Q: The target is endoribonuclease YbeY from Verrucomicrobiota.

Target sequence: MPAAKLPSPHVHNHQRKHKLDTRWLKKVAKAALPECLSAAKSADAPLHQLEEIEISLISDEEIARVHGEFLEDPTPTDVITFHHGEILISTDTAESQGSENGNSVADETALYIIHGLMHLGGWDDHEAEEAAEMARIQEGIWKKALGKGS

Starting minibinder: MLKEKEKKEVLAILRKEAEAIVKYGSGLAEKTKSPKLAKMFEFKVMRLEMLMESAEFAVKEKDPKEVREEYLEKFARVKKKIEKLAKEQ

Computed backbone of the complex, before any changes:
């Protein structure tokens, strides 16, 4: 068997309010991908089939517009995931939630990337039990991908 | 050296390419009978437009030659995905 190819993550900054290092975020995504793939709920999950994953950092205003225009997956407004390999992240939400959680905007944005990868792995956070298990797994992956913590 | 002139030249190159890809993807969105495919083409066009907007900011902070190379590659990747979708209809 050829080694399974990891999808290539690409991080695109489309917002101007927050100073975020897209190279670092790409490194975090790359570090998280093997474990997200291992945690995938089935071999049929999009994460096993995608060649590339596009990660876009946008504002609250832009994510609400995309949510209204392209309602393909009814995820929370902080993160939208499309099964064809798109993850959109509100950095405004990452700032506000990160502040509440004691995380920098960068670290919270990294968490949202991993959350999107988990969704591409077939995880669904609509039901409380699955959401709790998903959150525990993604938090573990997030902390490991950050190394010592930010 | 005239940084403003070099920035304008890079942006002109990128805008020309972005406009071509947007026209191509938008045309495919209008022609297809599949609502799902139309949305996928429109999403790729939106991604291209977001990339062009980001390039306009990037030239203010980065070497224009590096911005040109980076964004032409990003545009090419979007174009390839549009072409792949077009072959699947």
């Amino acid at each position: 068997m050829p080694a399974a190819k990891l999808p290539s993550p690409h991080v695109h900054n489309h917002q101007r309010k927050h100073k975020l290092d897209t190279r670092w975020l790409k490194k975090v995504a790359k570090a998280a991908l093997p474990e997200c793939l291992s945690a995938a709920k089935s071999a049929d999950a999009p994460l096993h089939q995608l060649e590339e994953i596009e990660i876009s950092l946008i504002s609250d205003e832009e994510i609400a517009r995309v949510h209204g225009e392209f309602l393909e997956d009814p995820t929370p407004t902080d993160v939208i995931t499309f099964h064809h390999g798109e993850i959109l992240i509100s950095t405004d939400t990452a700032e506000s939630q990160g502040s509440e959680n004691g995380n920098s905007v960068a670290d919270e944005t990294a968490l949202y990337i991993i959350h999107g990868l988990m969704h591409l792995g077939g995880w669904d956070d609509h039901e409380a039990e699955e959401a709790a298990e998903m959150a525990r797994i993604q938090e573990g992956i997030w902390k490991k991908a950050l190394g010592k913590g930010s | 050296m005239l940084k403003e002139k070099e920035k304008k030249e890079v942006l002109a190159i990128l805008r020309k390419e972005a406009e071509a890809i947007v026209k191509y993807g938008s045309g495919l969105a209008e022609k297809t009978k599949s609502p799902k495919l139309a949305k996928m083409f429109e999403f790729k066009v939106m991604r291209l437009e977001m990339l062009m907007e980001s390039a306009e900011f990037a030239v203010k902070e980065k070497d224009p030659k590096e911005v040109r190379e980076e964004y032409l590659e990003k545009f090419a990747r979007v174009k390839k995905k549009i072409e792949k979708l077009a072959k699947e209809q």

A: All the structures and binding outcomes discussed here are computed predictions, not measurements.

Q: What does F57→D do, in the binder's second helix?

A: It is predicted to weaken binding. F57 lies against target R16, and although aspartate could in principle pair with arginine, the mutant cannot be placed reliably on the target. The ring's broad surface may suit R16 better.

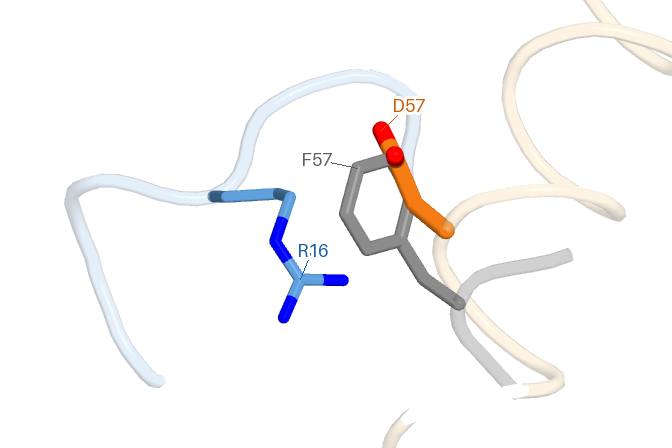
F57→D beside target R16, with the old side chain gray, the new one orange and the target blue. Each close-up shows one of several predicted models, with close polar atoms joined by dashes; the discussion ignores those that don't recur across predictions.

Q: And M50→R, on the same helix?

A: Weaker binding is predicted. M50 touches target H14 and E62, and its backbone hydrogen-bonds to H14. Arginine yields no dependable bound structure, so there is no evidence that its charge makes use of E62.

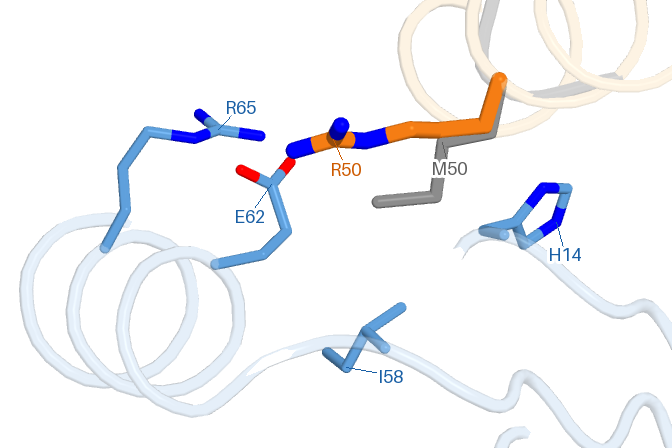
M50→R laid onto the earlier pose, near target H14, I58, E62 and R65.

Q: How does R47→H fare, a turn earlier?

A: This replacement is expected to weaken binding. R47 rests on target E54, hydrogen-bonds to S56 and forms a salt bridge with E86. The mutant's placement is uncertain, but a shorter, mostly neutral histidine probably cannot span that acidic patch.

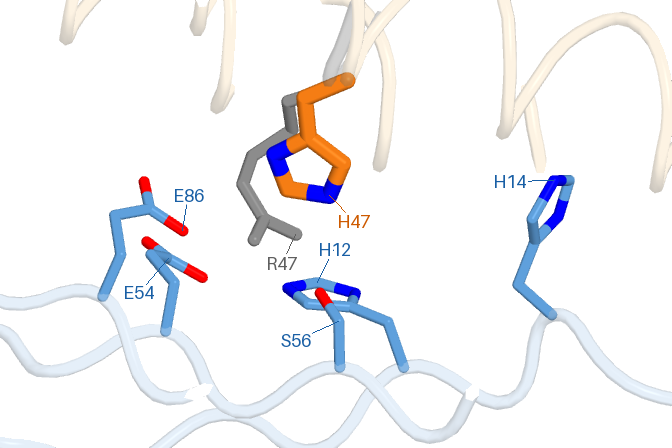
R47→H with target E54, S56 and E86.

Q: What about R77→H, in the third helix?

A: Predicted binding weakens. R77 lies on target H10 and forms salt bridges with E52 and E54. Histidine gives no trustworthy pose, plausibly because it lacks the charge those glutamates attract.

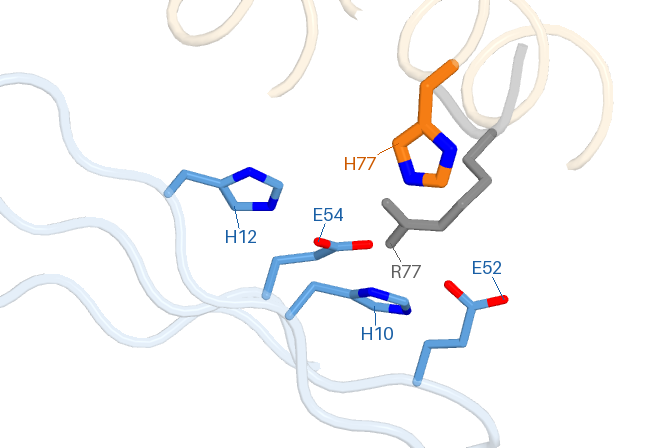
R77→H with target H10, E52 and E54.

Q: What happens with F57→R?

A: It too is predicted to weaken binding, and the complex is poorly defined. A positive charge replaces the ring beside the positive target R16. Since aspartate also loses, missing aromatic packing is a likelier shared cause than repulsion.

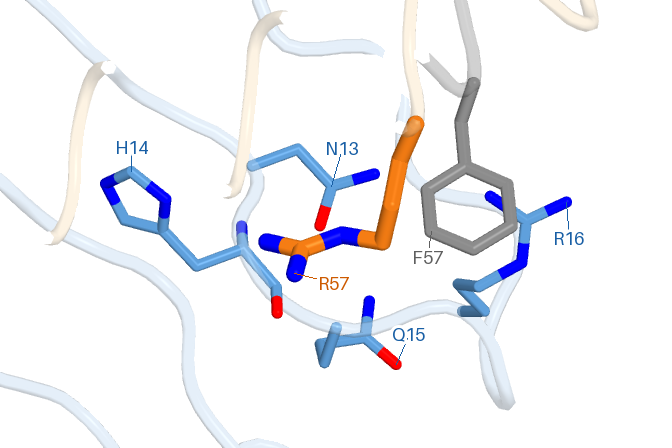
F57→R beside target N13, H14, Q15 and R16.

Q: And M46→R, in the second helix?

A: The prediction is weaker binding. M46 nestles against V66 and F70 on a target helix. No clear binding mode emerges with arginine, whose charge presumably suits this greasy surface poorly.

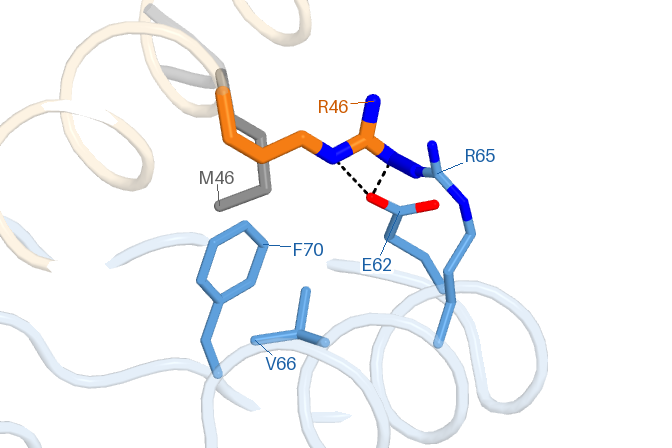
M46→R with target E62, R65, V66 and F70.

Q: What does nearby F43→K do?

A: It weakens modelled binding, so the starting sequence remains the best design so far. F43 sits among target F70, F82, H84, E86 and L88. Lysine leaves the docking unresolved, probably because a slender, charged chain cannot fill this largely hydrophobic pocket as a ring does.

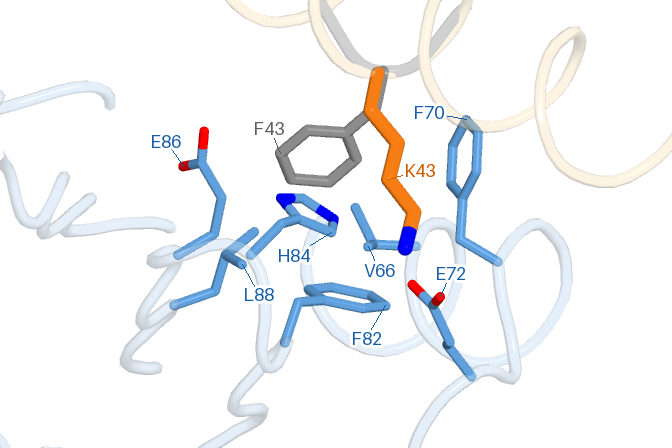
F43→K laid onto the earlier pose, among target F70, F82, H84, E86 and L88.

Q: How about S54→D, further along that helix?

A: This is predicted to strengthen binding, and it is carried forward. S54 hydrogen-bonds to target H14 and the backbone of N13, whereas aspartate bonds to H14 and presses against it. Binder E53 also engages H14, and binder K39 bonds to the backbone of target E69. These gains may outweigh the lost N13 bond and binder M50's loss of its H14 bond and E62 contact.

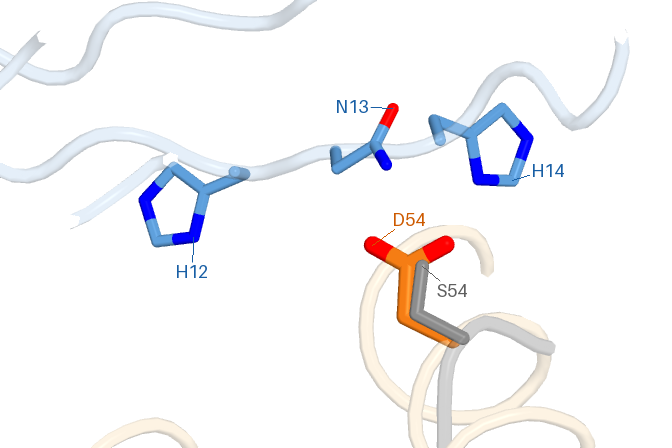
S54→D with target H12, N13 and H14.

Q: What does adding K44→Y do, in the same helix?

A: Predicted binding strengthens, making the mutant with Y44 and D54 the best design so far. Lysine's salt bridge to target E86 gives way to a ring resting on target H84. Binder K39 loses its hydrogen bond, and binder K81 its salt bridge to target E52. Aromatic packing at the edge of the pocket holding binder F43 seems to be worth more than these polar links.

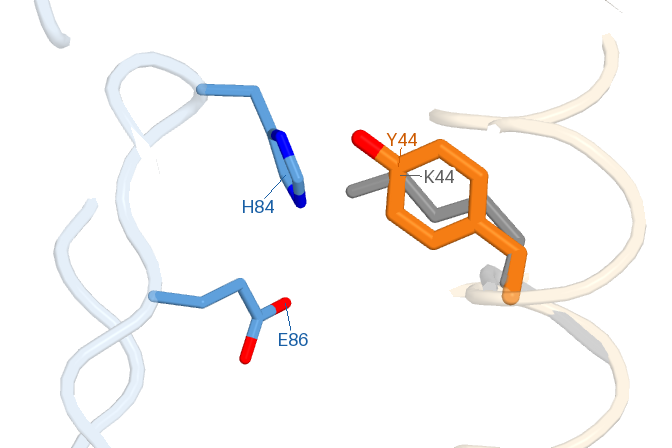
K44→Y with target H84 and E86.

Q: And M50→I on that design?

A: It is predicted to weaken binding sharply. Methionine leans on target H14, while isoleucine only grazes H14, E62 and R65. Binder R77 also comes off target H10. The shorter, branched side chain appears to lack the necessary reach.

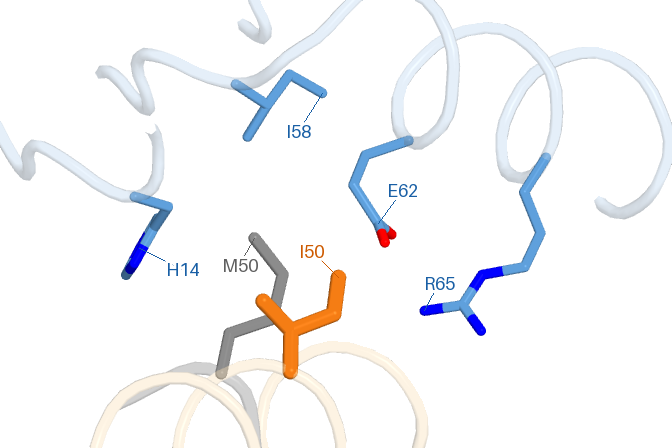
M50→I with target H14, E62 and R65.

Q: What about M50→Y?

A: Predicted binding is essentially unchanged, so methionine stays. Tyrosine keeps the contact with target H14 and adds packing and a hydrogen bond with E62, while binder K81 regains target E52. The contacts do not explain why these additions bring no benefit.

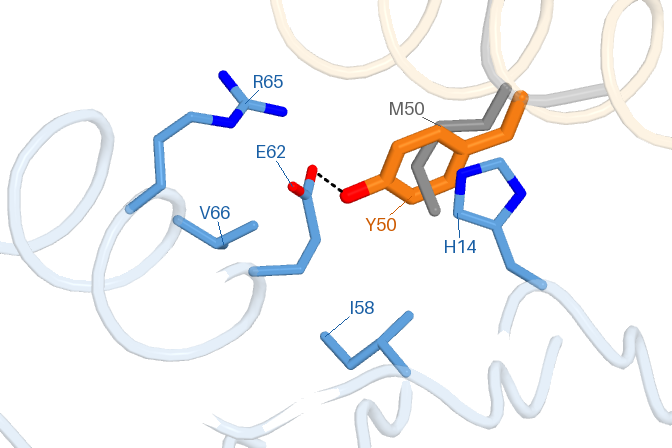
M50→Y with target H14, I58, E62, R65 and V66.

Q: How does R77→V fare?

A: Much weaker binding is expected. Valine merely brushes target E54, giving up arginine's salt bridges and its contact with H10. Binder M50 and E53 also leave target H14. New contacts from binder Y44 to target E86 and binder M46 to target R65 apparently cannot replace a long, positive side chain.

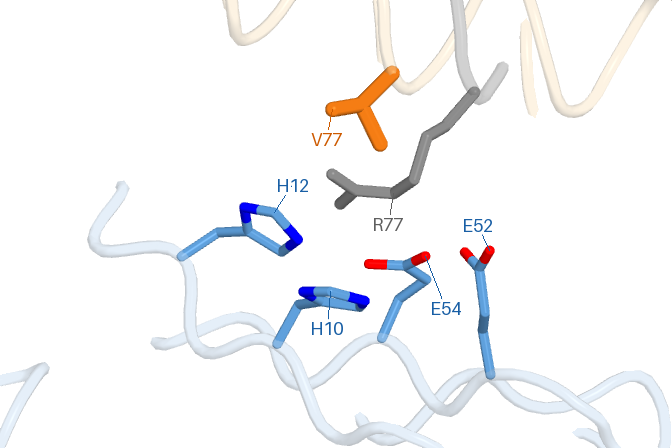
R77→V with target H10, E52 and E54.

Q: And R77→H, now alongside Y44 and D54?

A: Again it is predicted to weaken binding. Histidine touches and hydrogen-bonds to target E54, but forms no salt bridges. Binder M50 and E53 lose target H14, though binder L51 picks it up and Y44 gains target E86. The bond to E54 may be why histidine costs less than valine.

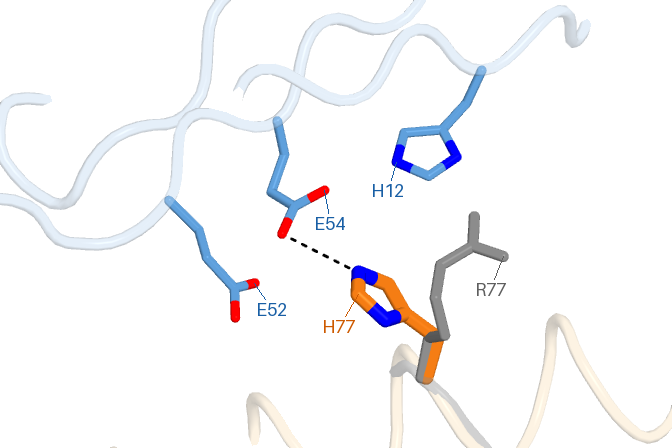
R77→H with target H12, E52 and E54, the old binder laid onto the new pose.

Q: What does R47→H do in this setting?

A: Modelled binding weakens greatly. Histidine rests on target E54 but loses the hydrogen bond to S56 and the salt bridge to E86, and binder E53 lets go of target H14. Both length and charge seem to matter here.

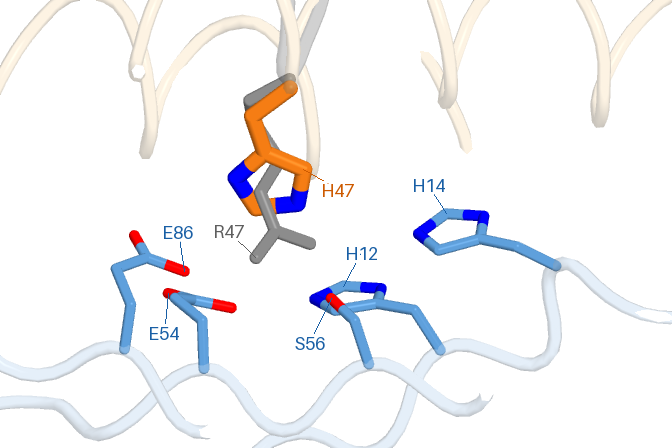
R47→H with target H14, E54, S56 and E86.

Q: What about D54→S, restoring the original residue?

A: It is predicted to strengthen binding, and this mutant, which retains Y44, becomes the best design so far. Aspartate's salt bridge to target R16, present in this setting, disappears, but serine bonds to target H14 and the N13 backbone again. Binder M50 recovers its backbone bond to H14 as binder E53 withdraws. Binder R47 swaps its bond from target S56 to H12 and settles against E86. The preference at position 54 thus seems to depend on residue 44, for reasons the contacts leave unclear.

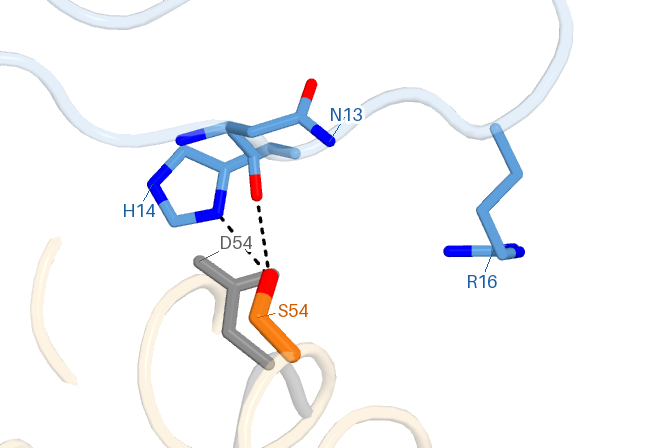
D54→S with target N13, H14 and R16.

Q: How does M50→Y fare with serine back?

A: This time the prediction is far weaker binding. Tyrosine lies against target E62 and abandons H14. Binder S54 loses its bond to target N13, while binder F43 and R47 lose packing on target H84 and E86 respectively, though binder Y44 bonds to both. The bulky ring may disrupt the backbone hydrogen bonds that accompany serine, which the D54 design did not have to lose.

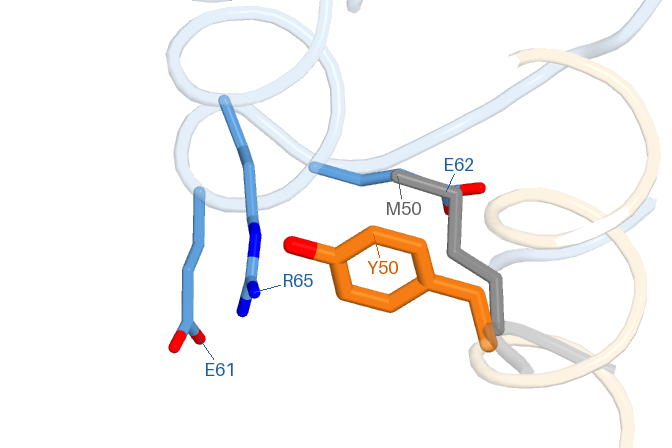
M50→Y with target E61, E62 and R65, the old binder laid onto the new pose.

Q: And K31→E, in the first helix?

A: Expected binding stays about level, and lysine is kept. Neither side chain makes lasting contact with the target, which probably explains why reversing the charge matters so little.

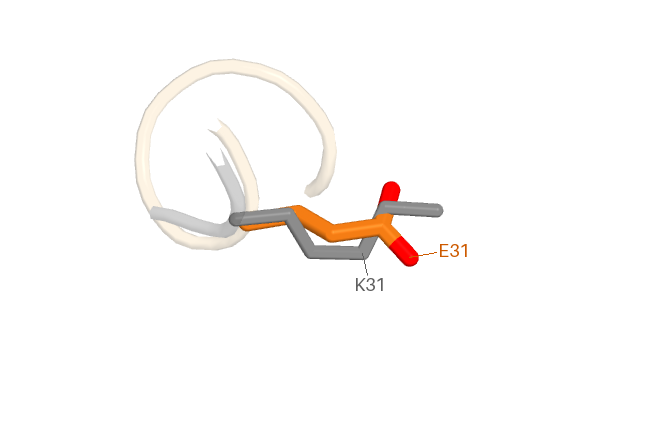
K31→E, with no target residue close enough to draw.

Q: Which design is best overall?

A: The one whose only net replacement is K44→Y, which is predicted to strengthen binding greatly over the start.

Final sequence: MLKEKEKKEVLAILRKEAEAIVKYGSGLAEKTKSPKLAKMFEFYVMRLEMLMESAEFAVKEKDPKEVREEYLEKFARVKKKIEKLAKEQ

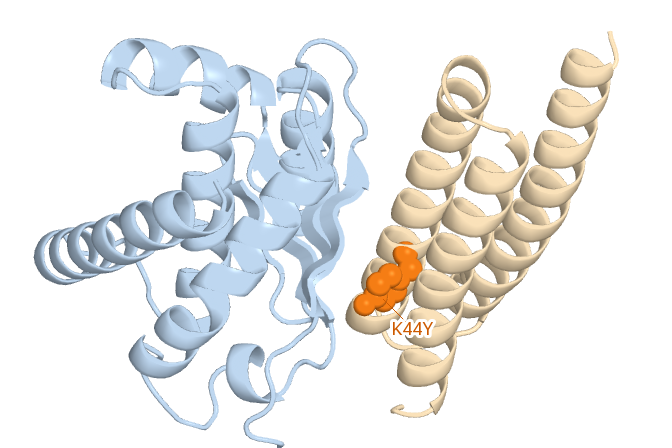
The final complex, with the target pale blue, the binder pale orange and the K44→Y side chain as orange spheres.

Q: What does this target want from a binder?

A: The predictions favor a hydrophobic face on the binder's second helix: F43 in the pocket around target F70, F82 and L88, M46 against target V66 and F70, and aromatic Y44 joining M40 on target H84. They also favor long, positive side chains facing the acidic strands, with binder R47 pairing with target E86, and binder R77 with target E52 and E54. Along the target loop around H14 and R16, they prefer the binder's flexible M50, small hydrogen-bonding S54 when Y44 is present, and aromatic F57.

They disfavor positive charge at binder positions 43, 46 and 50, either charge at 57, and shorter substitutes for the two arginines. At position 50, isoleucine is costly and tyrosine is at best neutral, so a replacement tolerated in one design needs checking again in the next.